# Building an antibody against the nitrogen regulatory protein P-II

The target is the nitrogen regulatory protein P-II from Thiomicrorhabdus, perhaps only one domain of it. P-II proteins help bacteria sense their nitrogen supply.

Target sequence: MPVVTHDEKVIQIITSSSLESRLIDTFEKIGITGYTAFNVRGNGDSGIQDSHIDADTNILLMIVTNPESYVRLMEALNKYKRRGQHLMVFSMNTEVLS

Starting antibody Fv, heavy and light chains: VH: DVQLKQSGSSLVQPSQSLSVTCTVSGFSLSSNQVHWVRQSPGKGLEWLGVIYKSGSTDYNAAFISRLSITKDNSKSQVFFKMNSLQARDTAIYYCARQTISPSYSSWDVYWGQGTSVTVSS VL: DIQVTQTPSSLSASLGGKVTITCKTSQDVKGLIAWYQHKPGKGPRLLIHYASKLQPGIPSRFSGSGSGRDYSFSISNLEPEDIATYYCLQYFTGDTFGGGTKLEIK

Backbone model:
């Protein structure tokens, strides 16, 4: 049988674990139902904190979503950045196996 | 399979409160959000608010001072309350489930039957 | 909040004809416009989302287009069952319906 794919966006968000619950609430409001969270270590010149203590760790949130929800999510994340929250956000086009 | 059943039509006197119960089946309120919309002769369709799976809410700014949406997940019920009704609030009130499939562009949209509310003068 | 201006407020057209309804928003909504059909005694029916994407089961004689702040919706080859009130909805931030367009078939 032929491989069937469809186009999606992968969004990755690196930030402080203290923002995780607010970001998850934002995902729900947009209609994003799936994400993957990773505990990560990193340093950035923009204020992502290196954490050696679990109470203030860095996380990576990975979301694969359709272009429609991508538009809503990117605007919401941009609002976080405008309000002084420290987020590294990047995205790429991808193909998802159907 | 998916069903939203609303409490029946009501006659409300000015300045009193409206309460509508939306009982859902075929899905869980702990995993789905429910929206409220009304249709009135003066303004057509108006989005009123939403209750999220977490229990948090967002309301239309025009109604936020007099609108309360709560739920009971174990009873599969969403409770809509609006205070200080006036004649302009005469409308048909709907609850609705709305989802976007993460794999496709299709939307699941299921509506309650509607609750006709008349505010007598 | 985002204002939505829907025009016209009513339309009268012949069977087999074509009608076009427009929605203008107070700010760029990035294509996040849906179009609903509403008939008395029933809940609204979603026809189009993301400006131009037809819902499954909706005939291709319904169409949508637009970008930025200007969006349009058309029904071609009008049929008697198309008698309804049509609404646009912006869902970029908050949810705001347009004022509606009553369609009559003469």
């Amino acid at each position: 049988m032929p491989v069937v794919t469809h186009d999606e966006k992968v969004i990755q968000i690196i930030t402080s674990s203290s923002l995780e619950s607010r970001l998850i609430d934002t995902f729900e409001k947009i209609g994003i139902t799936g994400y993957t969270a990773f505990n990560v270590r990193g340093n950035g010149d923009s204020g992502i904190q290196d954490s050696h203590i679990d109470a203030d760790t860095n996380i990576l949130l990975m979301i694969v979503t359709n272009p429609e929800s991508y538009v809503r999510l990117m605007e919401a994340l941009n609002k976080y950045k405008r309000r002084g929250q420290h987020l590294m956000v990047f995205s790429m086009n991808t193909e998802v196996l159907s | 399979d998916v069903q939203l059943k609303q409490s029946g039509s009501s006659l409300v006197q000015p300045s009193q409160s409206l309460s509508v119960t939306c009982t859902v089946s075929g899905f869980s309120l702990s995993s789905n959000q429910v929206h409220w919309v009304r249709q009135s002769p003066g303004k057509g369709l108006e989005w009123l608010g939403v209750i999220y799976k977490s229990g948090s809410t967002d309301y239309n700014a025009a109604f936020i001072s007099r609108l309360s949406i709560t739920k009971d997940n174990s009873k599969s019920q969403v409770f809509f309350k609006m205070n200080s009704l006036q004649a302009r609030d005469t409308a048909i009130y709907y609850c609705a489930r709305q989802t976007i499939s993460p794999s496709y562009s299709s939307w699941d949209v299921y509506w309650g039957q509607g609750t006709s509310v008349t505010v007598s003068s | 909040d985002i204002q939505v201006t829907q025009t016209p407020s009513s339309l009268s057209a012949s069977l087999g004809g074509k009608v076009t309804i427009t929605c203008k928003t107070s700010q760029d909504v990035k294509g996040l416009i849906a179009w609903y059909q509403h008939k008395p005694g029933k809940g609204p029916r979603l026809l189009i989302h993301y400006a131009s994407k037809l819902q499954p089961g909706i005939p291709s004689r319904f169409s949508g287009s637009g970008s930025g702040r200007d969006y349009s919706f058309s029904i071609s080859n009008l049929e008697p069952e198309d008698i309804a009130t049509y609404y646009c909805l912006q869902y970029f931030t908050g949810d705001t319906f347009g004022g509606g367009t009553k369609l009559e078939i003469k």

Every structure and outcome below is computed, by predicting the complex and judging its interface; nothing here is measured. Binder residues carry the prefix H: or L: and are numbered sequentially along each chain. Residues without a prefix belong to the target.

## How the starting design sits

The heavy chain covers part of one target helix. H:Q33 hydrogen-bonds to the backbone of E28, H:Y52 lies against E28 and K29, H:K53 contacts E28 through both backbone and side chain, and H:D58 forms a salt bridge with K29. Further along, the backbone of H:S103 hydrogen-bonds to H6.

The light chain covers a second helix. L:H49 and L:Y91 hydrogen-bond to E68, L:Y50 rests on E68, and L:Y91 also holds R72. L:K30, L:L32 and L:F92 gather around V71, with L:L32 reaching E68 and R72 and L:F92 reaching E75. The surface is thus a mixture: acidic E28, E68 and E75, basic K29 and R72, and greasy V71.

## H:Y52D + H:S101E + H:S103K + L:F92G

Three substitutions fall in the heavy chain and one in the light. H:Y52 lies on E28 and K29, H:S101 only grazes N66, H:S103 holds H6 through its backbone, and L:F92 covers V71 and E75. Relative to the incumbent, here the starting design, would this mutant be expected to raise or lower binding?

Lower it, most likely, and by a wide margin. The incumbent stays. The prediction finds no reliable placement for any of the four new residues. H:D52 would bring negative charge towards E28, a plausible handicap, but the four changes cannot be separated.

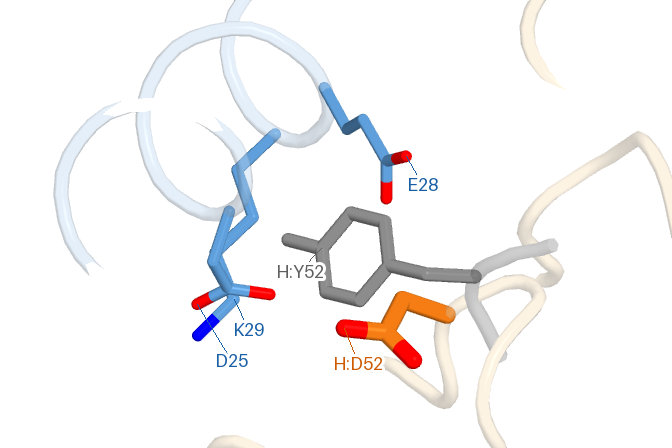
Close-up of H:Y52D with target residues D25, E28 and K29; the old side chain is gray, the new one orange and the target's residues blue. Dashes in these pictures mark polar contacts in a single prediction; the discussion ignores those that don't recur across predictions.

## H:I100Q

H:I100, in the third heavy-chain loop, brushes I30, G31, N66 and S69 without settling firmly on any. Glutamine is similar in length but polar. Is this mutant predicted to bind the target less well than the incumbent?

No, the predicted binding is comparable, so the incumbent stays. H:Q100 is modelled hydrogen-bonding to N66 and S69, while H:Q33 loses its bond to the backbone of E28. The loss may offset the gain.

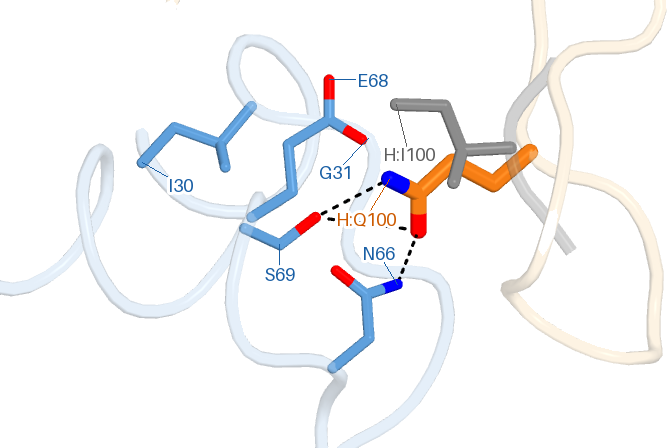
Close-up of H:I100Q with target residues I30, G31, N66, E68 and S69.

## H:Q33D + H:S101R + H:Y104G + L:T93D

H:Q33 holds the backbone of E28. The other three residues have only light contacts: H:S101 with N66, H:Y104 with N66 and S98, and L:T93 with K79. Does this mutant leave predicted binding unchanged?

No, binding is expected to go down, and by a lot. The incumbent stays. Again, none of the new residues has a trustworthy modelled position. H:D33 would set an acid near acidic E28, which may hurt, but the prediction cannot say which substitution matters most.

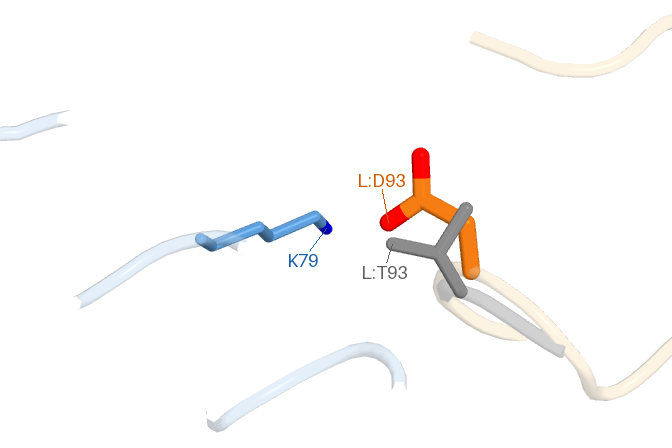
Close-up of L:T93D with target residue K79, the variant laid onto the earlier design's pose.

## H:Y104G + L:F92L

H:Y104G returns, this time with a single partner. H:Y104 skims N66 and S98, and L:F92 covers V71 and E75. Both substitutions remove an aromatic ring. Relative to the incumbent, would the pair be expected to raise or lower binding?

Raise it, most likely, so this mutant becomes the incumbent. H:G104 now skims N66 and E68, and L:L92 rests on E75 but no longer on V71. L:L32 also loses its contact with E68. The listed contacts shrink, so they do not explain the predicted gain, and the two changes share the credit.

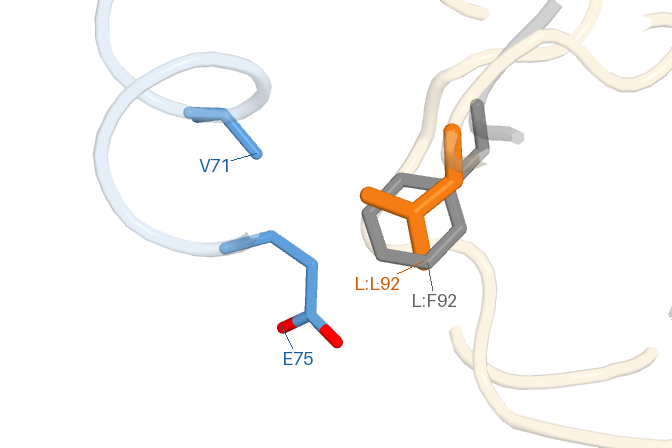
Close-up of L:F92L with target residues V71 and E75.

## H:G104P

The new H:G104 has only passing contact with N66 and E68. Proline adds a compact, greasy ring and stiffens the backbone. Is this mutant predicted to bind less well than the incumbent?

No, comparable binding is predicted, and the incumbent keeps its glycine. H:P104 settles against H6 in the model, and neighbouring H:S105 gains a hydrogen bond to N66. The extra contacts bring no predicted advantage, and nothing in them shows why.

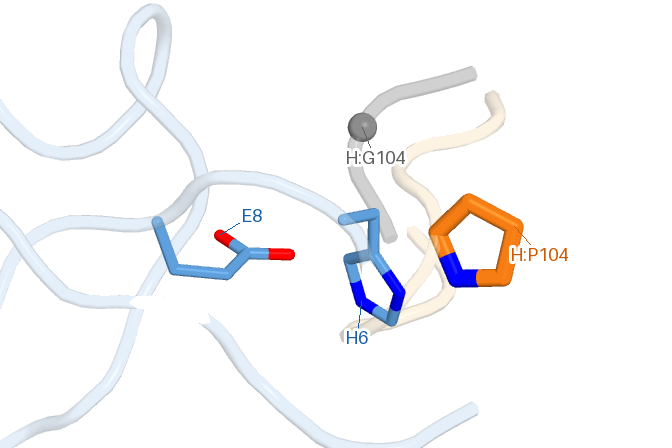
Close-up of H:G104P with target residues H6 and E8, the old binder laid onto the new pose.

## H:I100Q, on the new incumbent

The same substitution now meets a different background, with H:G104 and L:L92 in place. H:I100 still only brushes the target, at N66 and S69. Does H:I100Q leave predicted binding unchanged here?

No, binding is expected to go up, and H:Q100 is carried forward. It hydrogen-bonds to N66, E68 and S69 in the model. A polar side chain probably suits these polar neighbours better than isoleucine does. The earlier neutral result suggests that the benefit depends on the rest of the design.

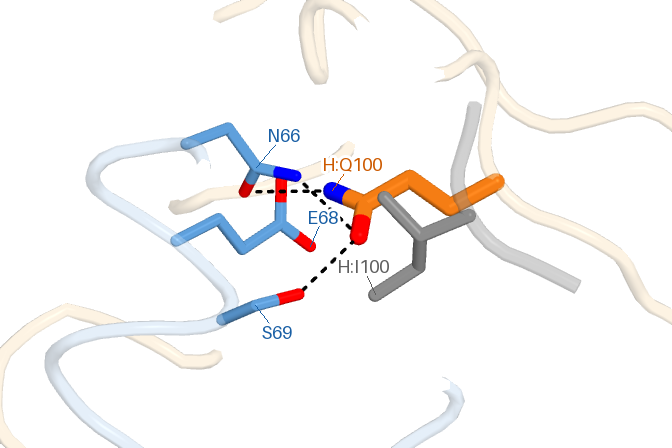
Close-up of H:I100Q with target residues N66, E68 and S69.

## L:L32I

L:L32, in the first light-chain loop, rests on V71 and R72. Isoleucine has the same size and greasiness but branches closer to the backbone. Relative to the incumbent, would this mutant be expected to raise or lower binding?

Raise it, most likely; L:I32 joins the incumbent. It touches the same two residues, while L:Y50 gains contact with P67. With size and polarity matched, side-chain shape is the likeliest reason, though the contacts offer only faint support.

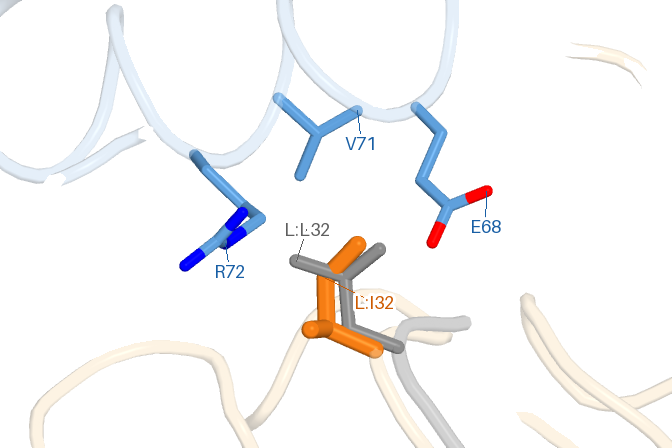
Close-up of L:L32I with target residues E68, V71 and R72.

## H:S56K

H:S56, in the second heavy-chain loop, barely reaches K29. Lysine is much longer and positively charged, and acidic D25 is nearby. Is this mutant predicted to bind less well than the incumbent?

No, the two are predicted to bind comparably, and the incumbent stays. H:K56 forms a modelled salt bridge with D25, H:Y52 settles on E28, and H:S54 hydrogen-bonds to E28. The opposite charges pair as expected, yet the contacts do not show why this brings no predicted gain.

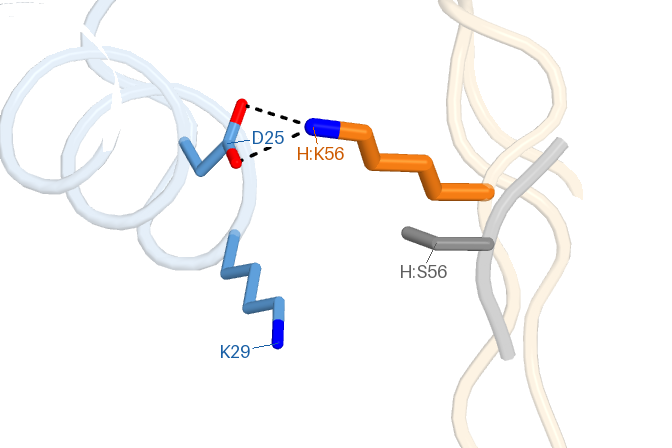
Close-up of H:S56K with target residues D25 and K29.

## H:S103I

H:S103 now has no lasting contact with the target. Isoleucine offers a larger, greasy side chain. Does this substitution leave predicted binding unchanged?

Yes, it is expected to be unchanged, and the incumbent keeps its serine. H:I103 does lie against H6 in the model, as its added bulk would allow, but that contact alone earns no predicted gain.

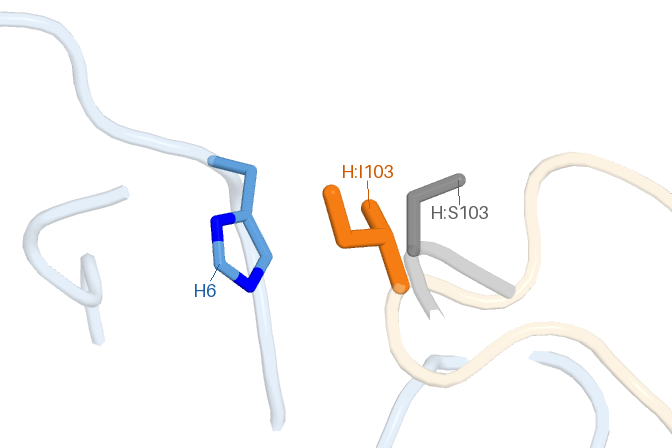
Close-up of H:S103I with target residue H6.

## L:K30Q

L:K30 rests on V71 and forms a salt bridge with E75. Glutamine can keep the first contact but carries no charge for the second. Relative to the incumbent, would this mutant be expected to raise or lower binding?

Neither; it would likely leave binding unchanged, so the incumbent stays. L:Q30 still covers V71, and L:L92 now touches V71 too. The salt bridge is gone at no predicted cost, perhaps because the greasy contact survives.

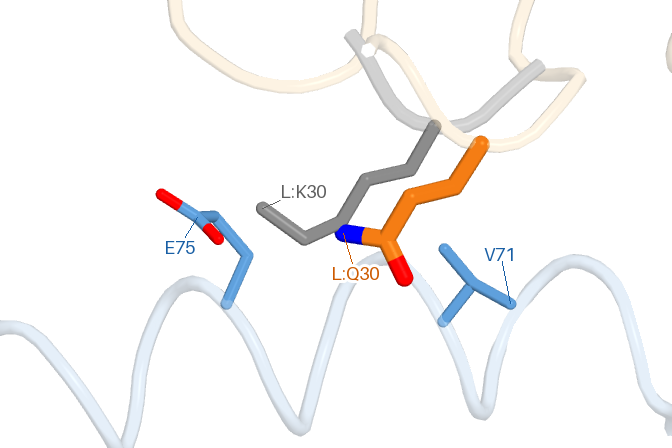
Close-up of L:K30Q with target residues V71 and E75.

## L:K30H

The same lysine, with the same two contacts, now gives way to histidine, a shorter, ring-bearing residue that is usually mostly uncharged at neutral pH. Is this mutant predicted to bind less well than the incumbent?

No, comparable binding is predicted, and L:K30 remains. L:H30 keeps contact with V71 and loses the salt bridge with E75. Together with glutamine's result, this suggests that the charge pair contributes little here.

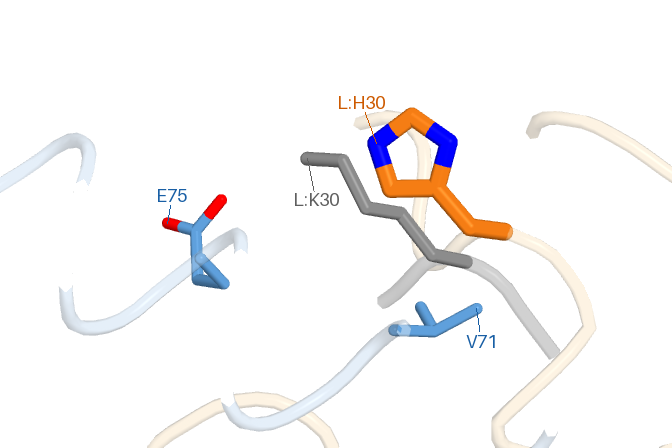
Close-up of L:K30H with target residues V71 and E75.

## L:I32L + L:Y50L

The first substitution restores the earlier leucine. The second replaces L:Y50, which rests on P67 and E68, with a smaller side chain lacking a ring. L:I32 covers V71 and R72. Does the pair leave predicted binding unchanged?

No, binding is expected to go down sharply, and the incumbent stays. L:L32 keeps its contacts, but L:L50 loses P67. L:K30 also drops its salt bridge with E75 and L:Y91 its packing on R72, while H:S54 gains a hydrogen bond to E28. Restoring leucine should cost something, but the size of the drop suggests that losing the tyrosine ring matters as well.

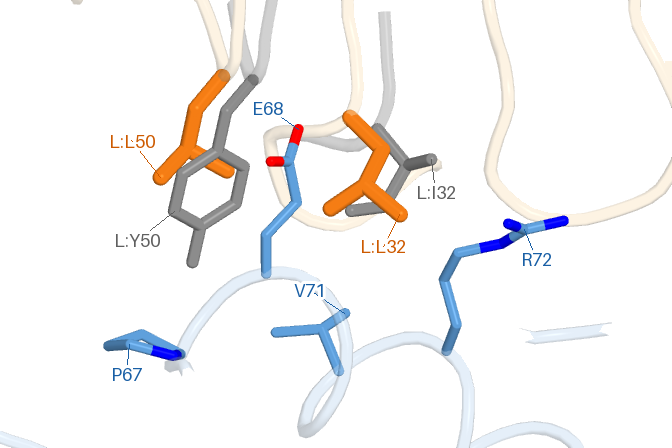
Close-up of L:I32L and L:Y50L with target residues P67, E68, V71 and R72.

## H:K53P + H:S56K + H:S103I + L:D95Y

Two of these substitutions have already been tried alone. H:K53 rests on E28, H:S56 grazes K29, and neither H:S103 nor L:D95 has a lasting contact. Relative to the incumbent, would the four together be expected to raise or lower binding?

Raise it, most likely, and all four are carried forward. H:P53 stays on E28, H:K56 pairs with D25, H:I103 covers H6, and L:Y95 hydrogen-bonds to R72. H:Q33, H:Y52 and H:S54 all gain contacts with E28. H:S56K and H:S103I were each neutral alone, so the gain may come from the other two or from the combination; the prediction does not separate them.

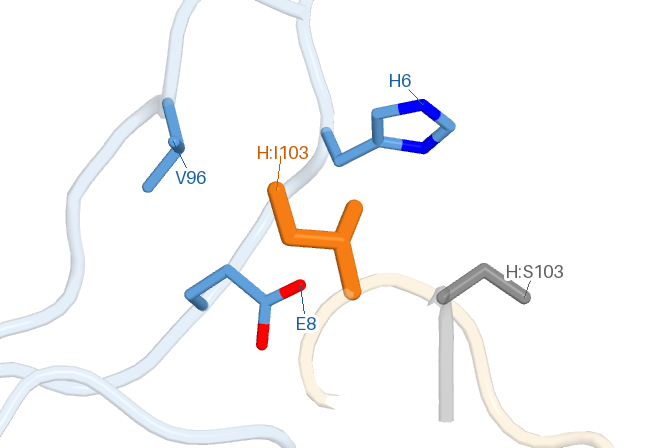
Close-up of H:S103I with target residues H6, E8 and V96.

## H:S54F + H:D58G + H:S101G + L:K30R

H:S54 hydrogen-bonds to E28 through backbone and side chain, H:D58 pairs with K29, H:S101 grazes N66, and L:K30 holds V71 and E75. Is this mutant predicted to bind less well than the incumbent?

Yes, much weaker binding is predicted, and the incumbent stays. H:F54 keeps the backbone bond and rests on E28, while H:G58 and H:G101 lose their contacts. L:R30 preserves both of lysine's. H:Q100 gains G31 but loses its bond to E68, and L:L92 gains V71. A large greasy ring against charged E28 is one plausible fault, but the four changes came together.

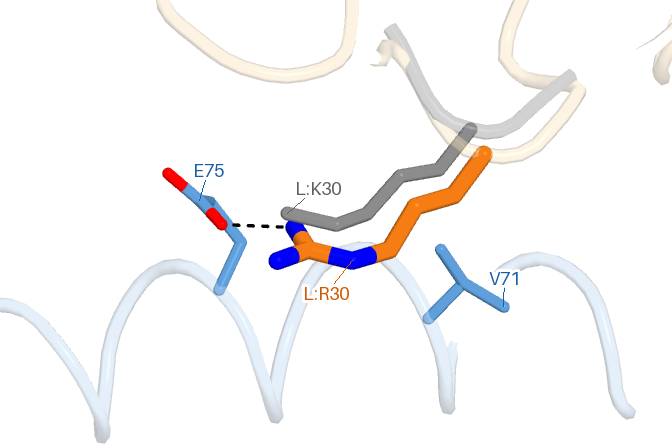
Close-up of L:K30R with target residues V71 and E75.

## H:D58S

Here H:D58 changes alone, giving up its negative charge and its salt bridge with K29. Does this leave predicted binding unchanged?

Yes, it is expected to be unchanged, and the incumbent keeps its aspartate. H:S58 just touches K29. The charge pair therefore seems to add little by itself, and its loss is unlikely to account for the whole of the previous drop.

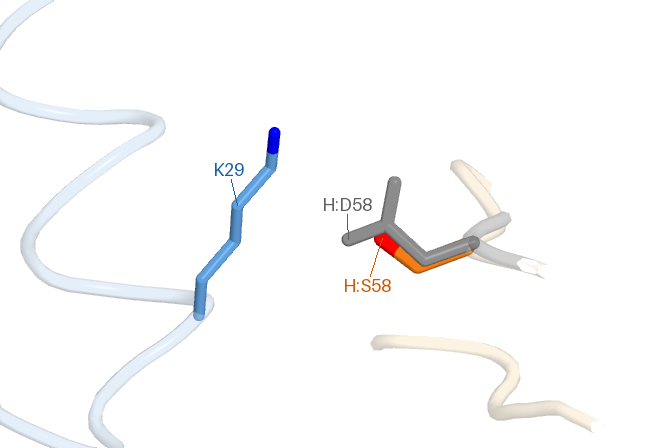
Close-up of H:D58S with target residue K29.

## H:Q100I

This substitution restores the original isoleucine. H:Q100 currently hydrogen-bonds to E68 and S69. Relative to the incumbent, would losing it be expected to raise or lower binding?

Neither; it would likely leave binding unchanged, and the incumbent stays. H:I100 only skims G31. H:I103 moves from H6 to V64, the backbone of H:G104 hydrogen-bonds to E8, and H:W107 loses its bond to E68. The new contacts may make up for those lost.

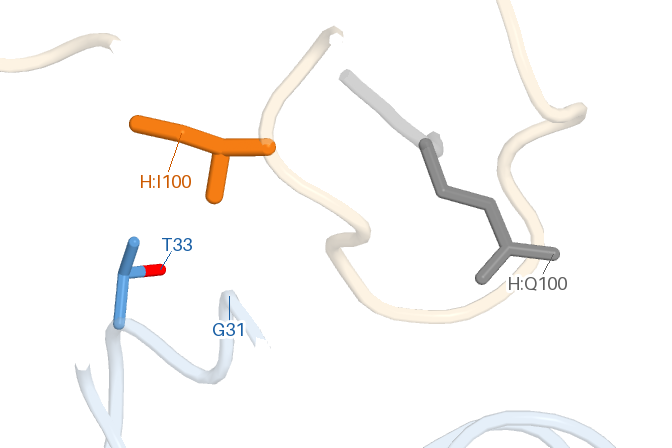
Close-up of H:Q100I with target residues G31 and T33, the old binder laid onto the new pose.

## The design that comes out ahead

The best design is the mutant that brought in H:K53P, H:S56K, H:S103I and L:D95Y, on top of H:I100Q, H:Y104G, L:L32I and L:F92L. It is predicted to bind far better than the starting design.

Final sequence: VH: DVQLKQSGSSLVQPSQSLSVTCTVSGFSLSSNQVHWVRQSPGKGLEWLGVIYPSGKTDYNAAFISRLSITKDNSKSQVFFKMNSLQARDTAIYYCARQTQSPIGSSWDVYWGQGTSVTVSS VL: DIQVTQTPSSLSASLGGKVTITCKTSQDVKGIIAWYQHKPGKGPRLLIHYASKLQPGIPSRFSGSGSGRDYSFSISNLEPEDIATYYCLQYLTGYTFGGGTKLEIK

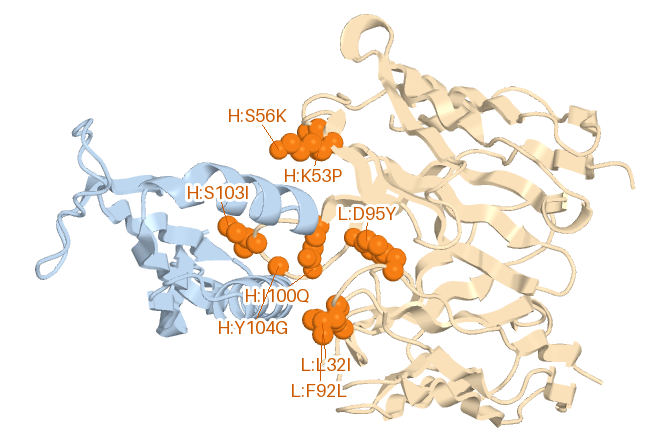
The whole final complex, target pale blue and binder pale orange, with the side chains that differ from the start as orange spheres.

## What this target wants from a binder

The predictions favor a light chain that fits closely over E68, V71 and R72. Position L:32 wants a greasy side chain, with isoleucine preferred to leucine. L:50 appears to want an aromatic ring over P67 and E68. L:H49 holds E68, and L:Y91 holds both E68 and R72; neither was ever altered, and both contacts persist in the final design, so they are sensible to keep. Leucine at L:92 and tyrosine at L:95 belong to successful combinations, though neither was tested alone.

On the heavy chain, E28 is the main anchor, met by H:Q33, H:Y52, H:P53 and H:S54. The predictions favor keeping glutamine at 33, tyrosine at 52 and a small polar residue at 54. Acids at 33 and 52, and bulk at 54, appeared only in mutants predicted to be much weaker, so they are best avoided, with the caution that each had company.

Charge pairs deserve less faith than they invite. Gaining one with D25, or losing one with K29 or E75, changes little in the predictions when tried alone. Position H:100 teaches a similar lesson: glutamine's modelled hydrogen bonds help in one background and are neutral in two others. A new contact is a reason to test a substitution, not proof that it will help.